# Substitutions in a minibinder against the toxin RelE

The target was the toxin RelE from Nevskia soli.

Target sequence: MRCLFAARAEADLEEIGDYIAEDNPARAKSFIIELRERCKHIADMPRAYPLRPEIAPDIRTVATGNYVIFYSVHADHVLIERIAHGARNVEDMF

Starting binder: SSGNLTEEDREELEEFAENMDFLAEELAELAEEIRELKKSGESSEDAVFEFKHDVEAFEYSLEEYKEILSK

Folding the sequences together gives this model.
Amino acid sequence: MRCLFAARAEADLEEIGDYIAEDNPARAKSFIIELRERCKHIADMPRAYPLRPEIAPDIRTVATGNYVIFYSVHADHVLIERIAHGARNVEDMF
Amino acid sequence: SSGNLTEEDREELEEFAENMDFLAEELAELAEEIRELKKSGESSEDAVFEFKHDVEAFEYSLEEYKEILSK
């Protein structure tokens, strides 16, 4: 299945990378690569992770480090909707 | 009953089995990482967070697998 990133998820990735790069530019680059690779693996097993209906209908979550990837499954692709730190309040994200 | 499994049901069983295999390997790697971090005195918070999420995902795949078998 294809993996697509919503515009907001791309902005989230940029914000995460910028935040980490403030103190560790090399780690920021490597961690963004790790996040993108995890997102690609989601498309290989799209229904592998639980639905989180308390967050939003059809949203599923996957963790990488202390960050959470929020995604939805569509007929021919997975959509990465948001990526956020695990401590972040998710109520206003959807 | 399990005698009514469709081809789609069998494909889903394989998918959830593959996911459980993947997660079991991930969980073993995370458990080793957590042990090493605790020995070195470094923070294991990130690995523990991911581990707990992967446990939850494993349990989800197991429940889906069991539900299909009960058809």

The 71-residue binder met the target with two helices. On helix 1, E15 and E26 formed salt bridges with target R47 and R38, while N19 and F22 lay against target M45. On helix 2, F49 and H53 rested on the target strand carrying A63, and A57 and Y60 covered the target loop around Y49.

All structures and effects here were computed from predicted interfaces, and none was measured. Each design was compared with the parent sequence, meaning the best one so far.

## 1. F16L/E50Q

Binder F16, on helix 1, grazed target R47. E50, on helix 2, paired with target R38 and hydrogen-bonded to the G65 backbone. The variant was predicted to engage the target more strongly than the parent sequence did.

L16 settled against target A48. Q50 gave up the salt bridge but kept the backbone bond and lay against target T64 and G65, a stretch that may suit a neutral amide. Both substitutions were carried forward, their contributions unresolved.

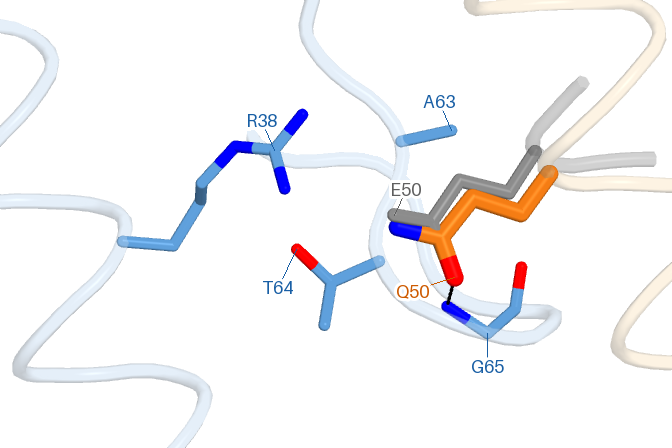
E50Q near target R38, T64 and G65, with the old side chain gray, the new one orange and target residues blue. Here and below, any dashes link polar atoms that lie close in one sampled model; the text follows the consensus of the predictions, so the two can differ.

## 2. S61A

Binder S61, on helix 2, hydrogen-bonded to the backbone of target A48. Compared with the parent sequence, S61A showed a gain in predicted affinity.

A61 only brushed target A48, but binder A57 now reached target P50. Alanine favors helices and is easier to shield from water than serine, which may have outweighed the lost bond. It was kept.

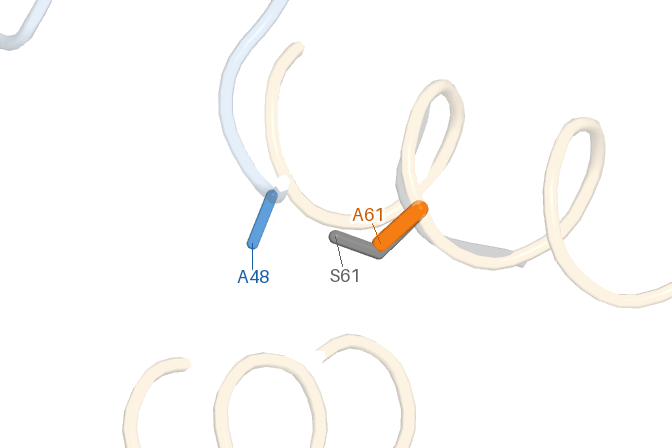
S61A beside target A48.

## 3. D46N/Q50R

On helix 2, binder D46 touched target G65 and hydrogen-bonded to N66, while Q50 lay along target T64 and G65. The computed outcome was strongly negative for binding.

No reliable pose emerged. Arginine near target R38 could have been repelled, although the lost charge at binder position 46 may also have mattered. The parent sequence stayed.

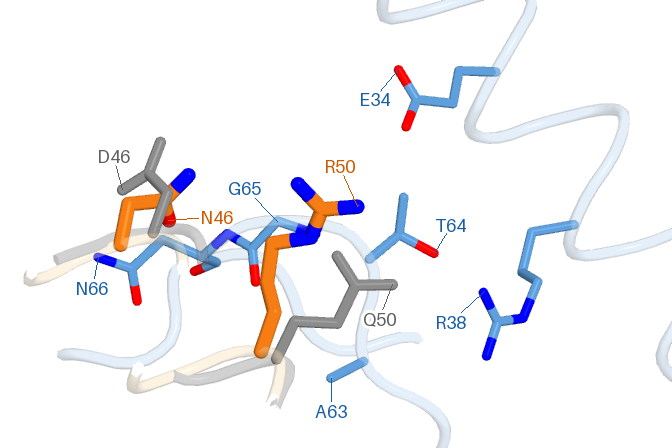
D46N/Q50R laid onto the parent's pose, near target R38, G65 and N66.

## 4. E56Q/A57L

Further along helix 2, binder E56 formed a salt bridge with target R52, and A57 nestled against target Y49 and P50. Next to the parent sequence, the variant was predicted to bind far worse.

It could not be placed with confidence and was dropped. Glutamine cannot form a salt bridge, and branched leucine may have fitted the loop poorly.

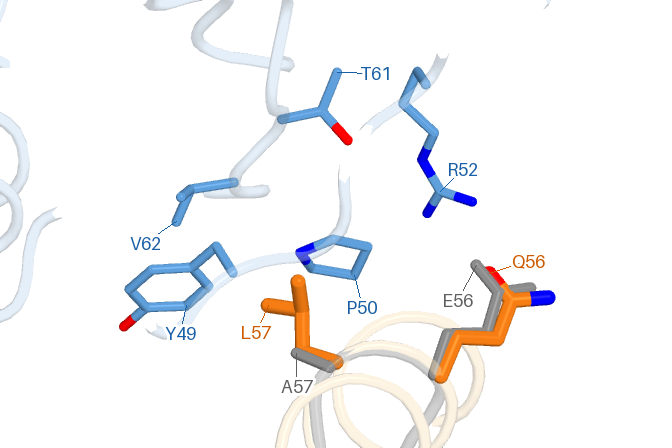
E56Q/A57L laid onto the parent's pose, near target Y49, P50 and R52.

## 5. E15A/A57S

Binder E15 skimmed target residues D44 to A48, and A57 sat on target Y49 and P50. The outcome was a large predicted loss of binding, leaving the parent sequence in place.

A15 made no lasting contact, S57 retained only target Y49, and binder N19 lost its hold on that tyrosine. Removing the glutamate near target R47 may have loosened helix 1, though this pair could not show that.

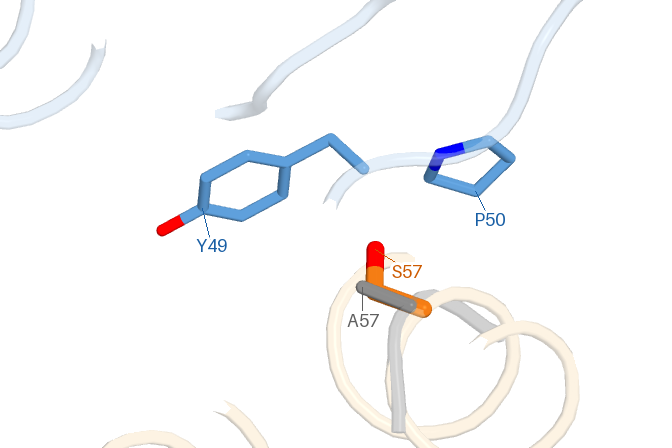
A57S beside target Y49 and P50.

## 6. E18K/F49L

Binder E18, on helix 1, leaned on target M45, while F49 covered target A63, N66, V68 and G86. The variant was predicted to engage the target much less strongly than the parent sequence did.

With no dependable pose, the cause stayed uncertain. Leucine may have been too small to replace a ring across that patch. Neither substitution was retained.

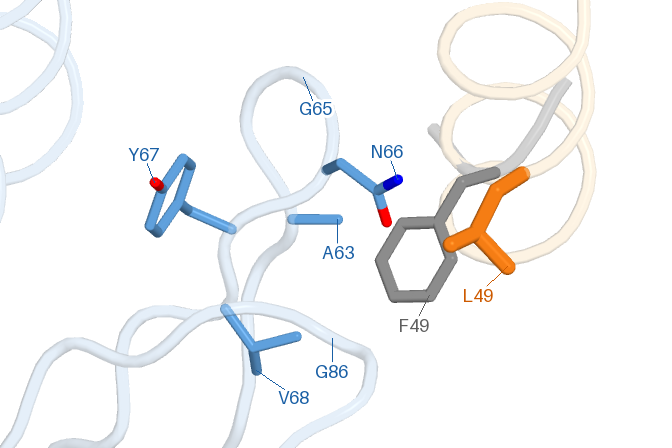
F49L laid onto the parent's pose, near target A63, N66, V68 and G86.

## 7. F22V/A57M

Binder F22 now rested on target R38 and H41, and A57 on target Y49 and P50. Compared with the parent sequence, the variant showed essentially no change in predicted affinity.

The pose shifted, bringing V22 onto target A48 and Y49, and M57 onto target P50 and R52. Binder E15 gained a salt bridge with target R60, perhaps offsetting packing lost by L16 and N19. The parent sequence stood.

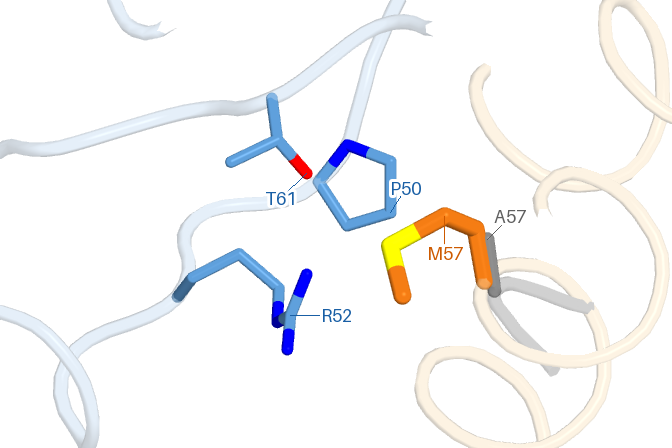
A57M near target P50 and R52, with the old binder laid onto the new pose.

## 8. E15A/E26D

Binder E15 lay lightly along the target's R47 loop, and E26 paired with target R38. The computed outcome was heavily negative for binding.

No credible pose was found, and the design was discarded. Aspartate may have been too short to reach the arginine, but this second large loss involving E15A also cast suspicion on the alanine.

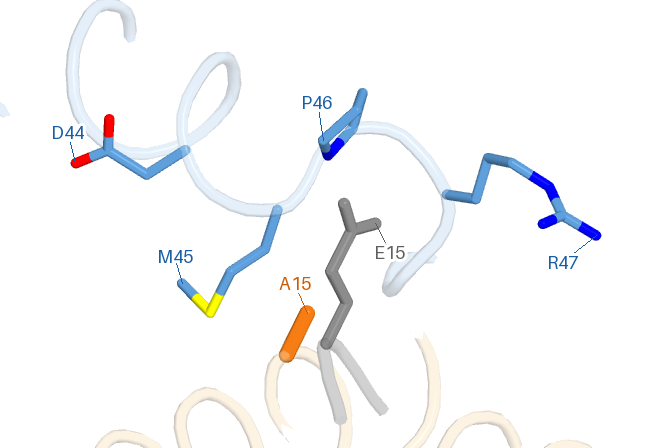
E15A beside target M45, P46 and R47.

## 9. F22W/H53Y

Binder F22 contacted target R38 and H41, and H53 sat on target A63. Next to the parent sequence, the variant was predicted to bind much worse and was set aside.

W22 kept the same partners. Y53 spread over target T61 to A63 and hydrogen-bonded to the T61 backbone, while binder A57 left target Y49. The contacts do not explain so large a loss, though larger rings might have disturbed the fit.

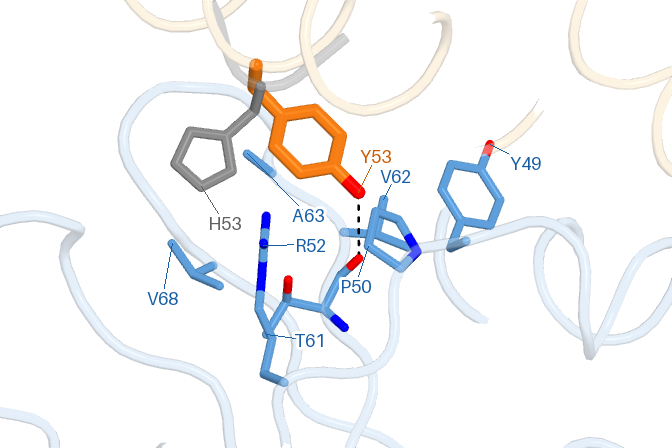
H53Y near target T61, V62 and A63.

## 10. E12L/E18K

On helix 1, binder E12 grazed target R47 and E18 lay on target M45. The outcome was a large predicted gain in binding.

L12 packed against target R47, K18 only brushed target M45, and binder E15 gained a hydrogen bond to the R47 backbone. Arginine's hydrocarbon stem can accommodate leucine, a plausible benefit, although neither substitution was tested alone. Both entered the parent sequence.

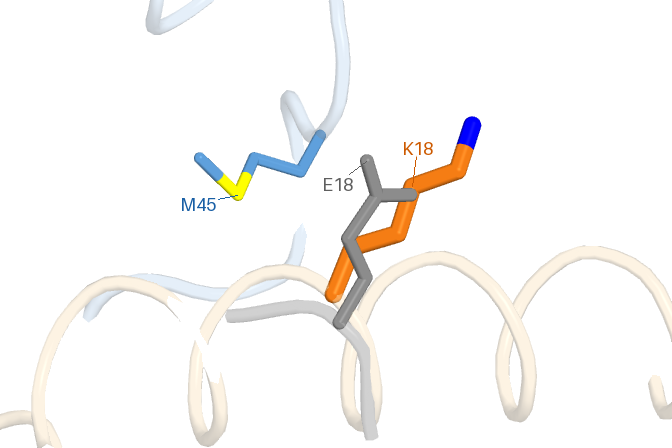
E18K beside target M45.

## 11. L12E/F49Y

Binder L12 lay against target R47, and F49 occupied the patch around target A63 and V68. The variant was predicted to engage the target far less strongly than the parent sequence did.

It had no trustworthy pose and was dropped. The reversion removed leucine's packing, while tyrosine may have pushed a hydroxyl into a largely nonpolar site. Either could account for the result.

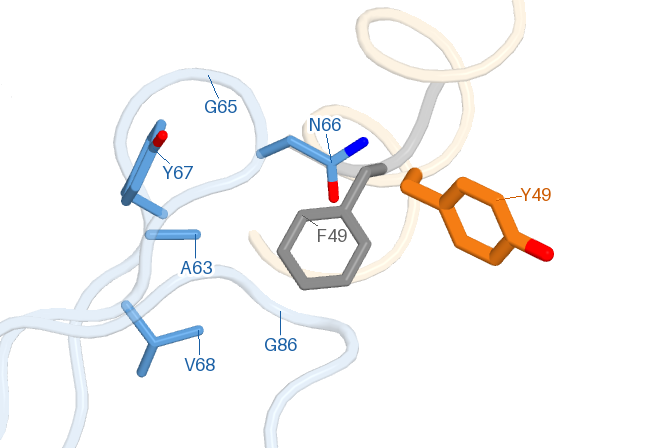
F49Y laid onto the parent's pose, near target A63, N66, V68 and G86.

## 12. S43D

Binder S43, in the loop between the helices, had no persistent target contact. Compared with the parent sequence, S43D showed no real change in predicted affinity.

D43 also stayed clear of the target, so its charge probably had little to act on. It was not kept.

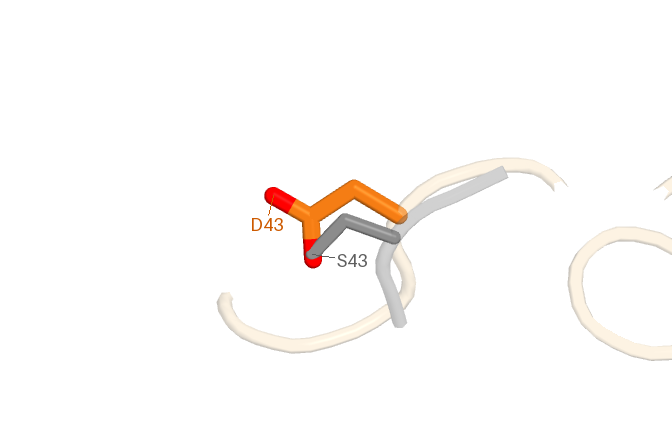
S43D, with no target residue close enough to be drawn.

## 13. S43D/A57S

Binder S43 lay away from the interface, while A57 touched target Y49 and P50. The computed outcome was flat for binding, and the parent sequence remained.

D43 stayed out of contact, and S57 kept both of alanine's partners. Since S43D alone was neutral, serine appeared small enough to fit here. That pointed toward E15A in design 5, although the parent sequence had since changed.

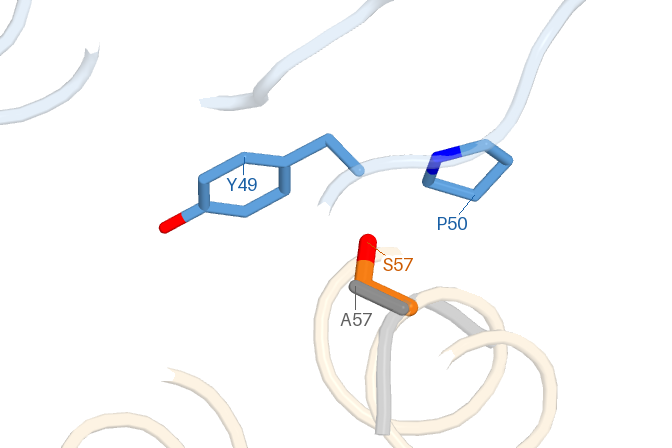
A57S against target Y49 and P50.

## 14. E45S/A57S

Binder E45, early in helix 2, just reached target N66, and A57 lay on target Y49 and P50. The variant was predicted to bind about as well as the parent sequence.

Both serines preserved these contacts, suggesting that the peripheral glutamate contributed little. Neither was carried forward.

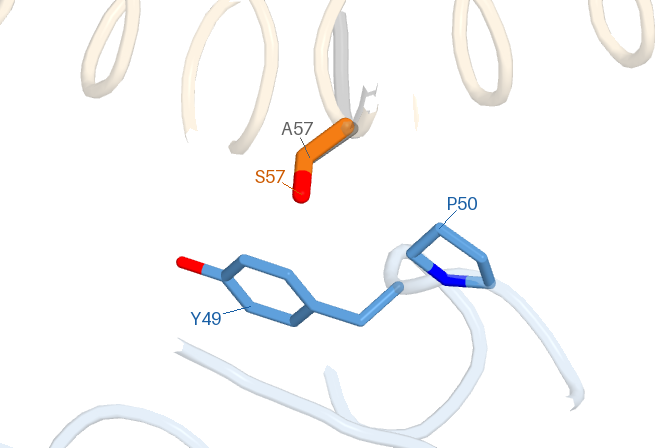
A57S next to target Y49 and P50.

## 15. A57P

Binder A57 faced target Y49 and P50 from within helix 2. The outcome was a steep predicted loss of binding.

P57 kept only target Y49. Further away, binder E26 lost its salt bridge to target R38, and D46 lost its hydrogen bond to target N66. Proline cannot donate a backbone hydrogen bond, so it probably distorted the helix. Alanine stayed.

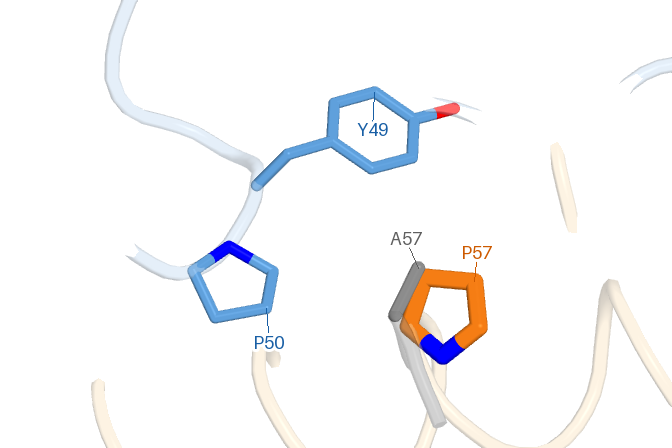
A57P beside target Y49 and P50.

## 16. L16F/F49W

Binder L16 touched target A48, and F49 covered target A63, N66, V68 and G86. The variant was predicted to engage the target more strongly than the parent sequence did.

The restored F16 stayed on target A48, while W49 lay across target A63, T64 and N66. Binder Q50 gained a hydrogen bond to the target A63 backbone, and E11 paired with target R47, although E26 lost its bridge to target R38. The broad indole may suit this strand, but F16 could share the credit. Both were kept.

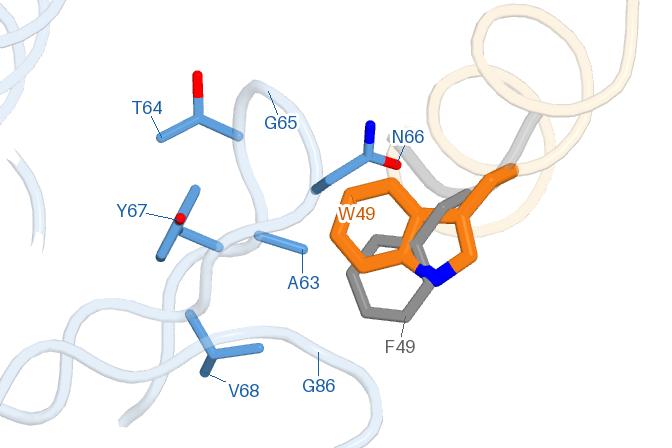
F49W near target A63, T64 and N66.

## 17. E26Q/D46V

Binder E26 now only grazed target R38, and D46 hydrogen-bonded to target N66. Compared with the parent sequence, the variant showed a loss of predicted affinity and was not adopted.

Q26 made no stable contact, V46 merely rested on target N66, and binder W49 slipped off target T64. Valine cannot replace aspartate's hydrogen bond, and removing two acids may have weakened attraction to this arginine-rich face.

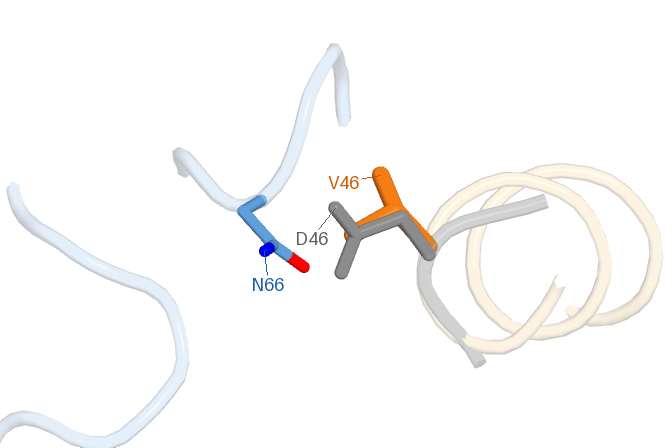
D46V beside target N66.

## What the predictions favor

Design 16 was the best overall, with a confidently modelled interface and far better predicted binding than the start. It carried E12L/E18K/F49W/E50Q/S61A.

Final sequence: SSGNLTEEDRELLEEFAKNMDFLAEELAELAEEIRELKKSGESSEDAVWQFKHDVEAFEYALEEYKEILSK

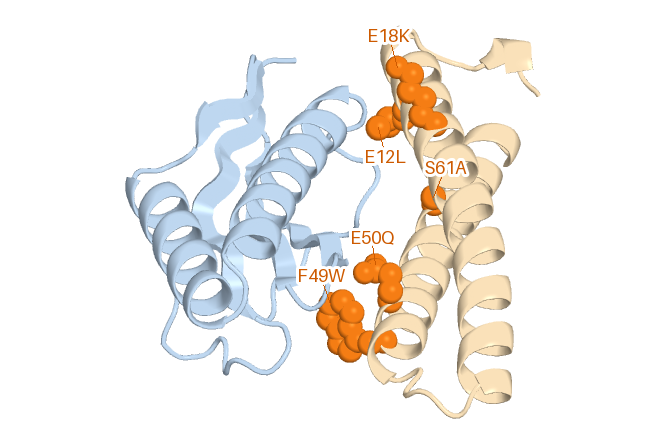
The final complex, with the target pale blue, the binder pale orange and side chains that differ from the start as orange spheres.

Around target R47, the predictions favored acids at binder positions 8, 11 and 15, together with leucine at 12. Binder F16 covered target A48, N19 hydrogen-bonded to the same target loop, and F22 rested on target R38 and H41.

Along the target stretch from A63 to N66, they favored tryptophan or phenylalanine at binder position 49, supported by H53 and by hydrogen bonds from D46 and Q50. Against the target's Y49 loop, they favored Y60, alanine at 61, and alanine or serine at 57; methionine there was tolerated alongside F22V, in a shifted pose.

The clearest thing to avoid was proline at binder position 57. Alanine at 15, leucine or tyrosine at 49, arginine at 50, leucine at 57, larger rings at 22 and 53, and changes to the acids at 26, 46 and 56 also accompanied predicted losses, but only in paired substitutions, so those warnings are less certain.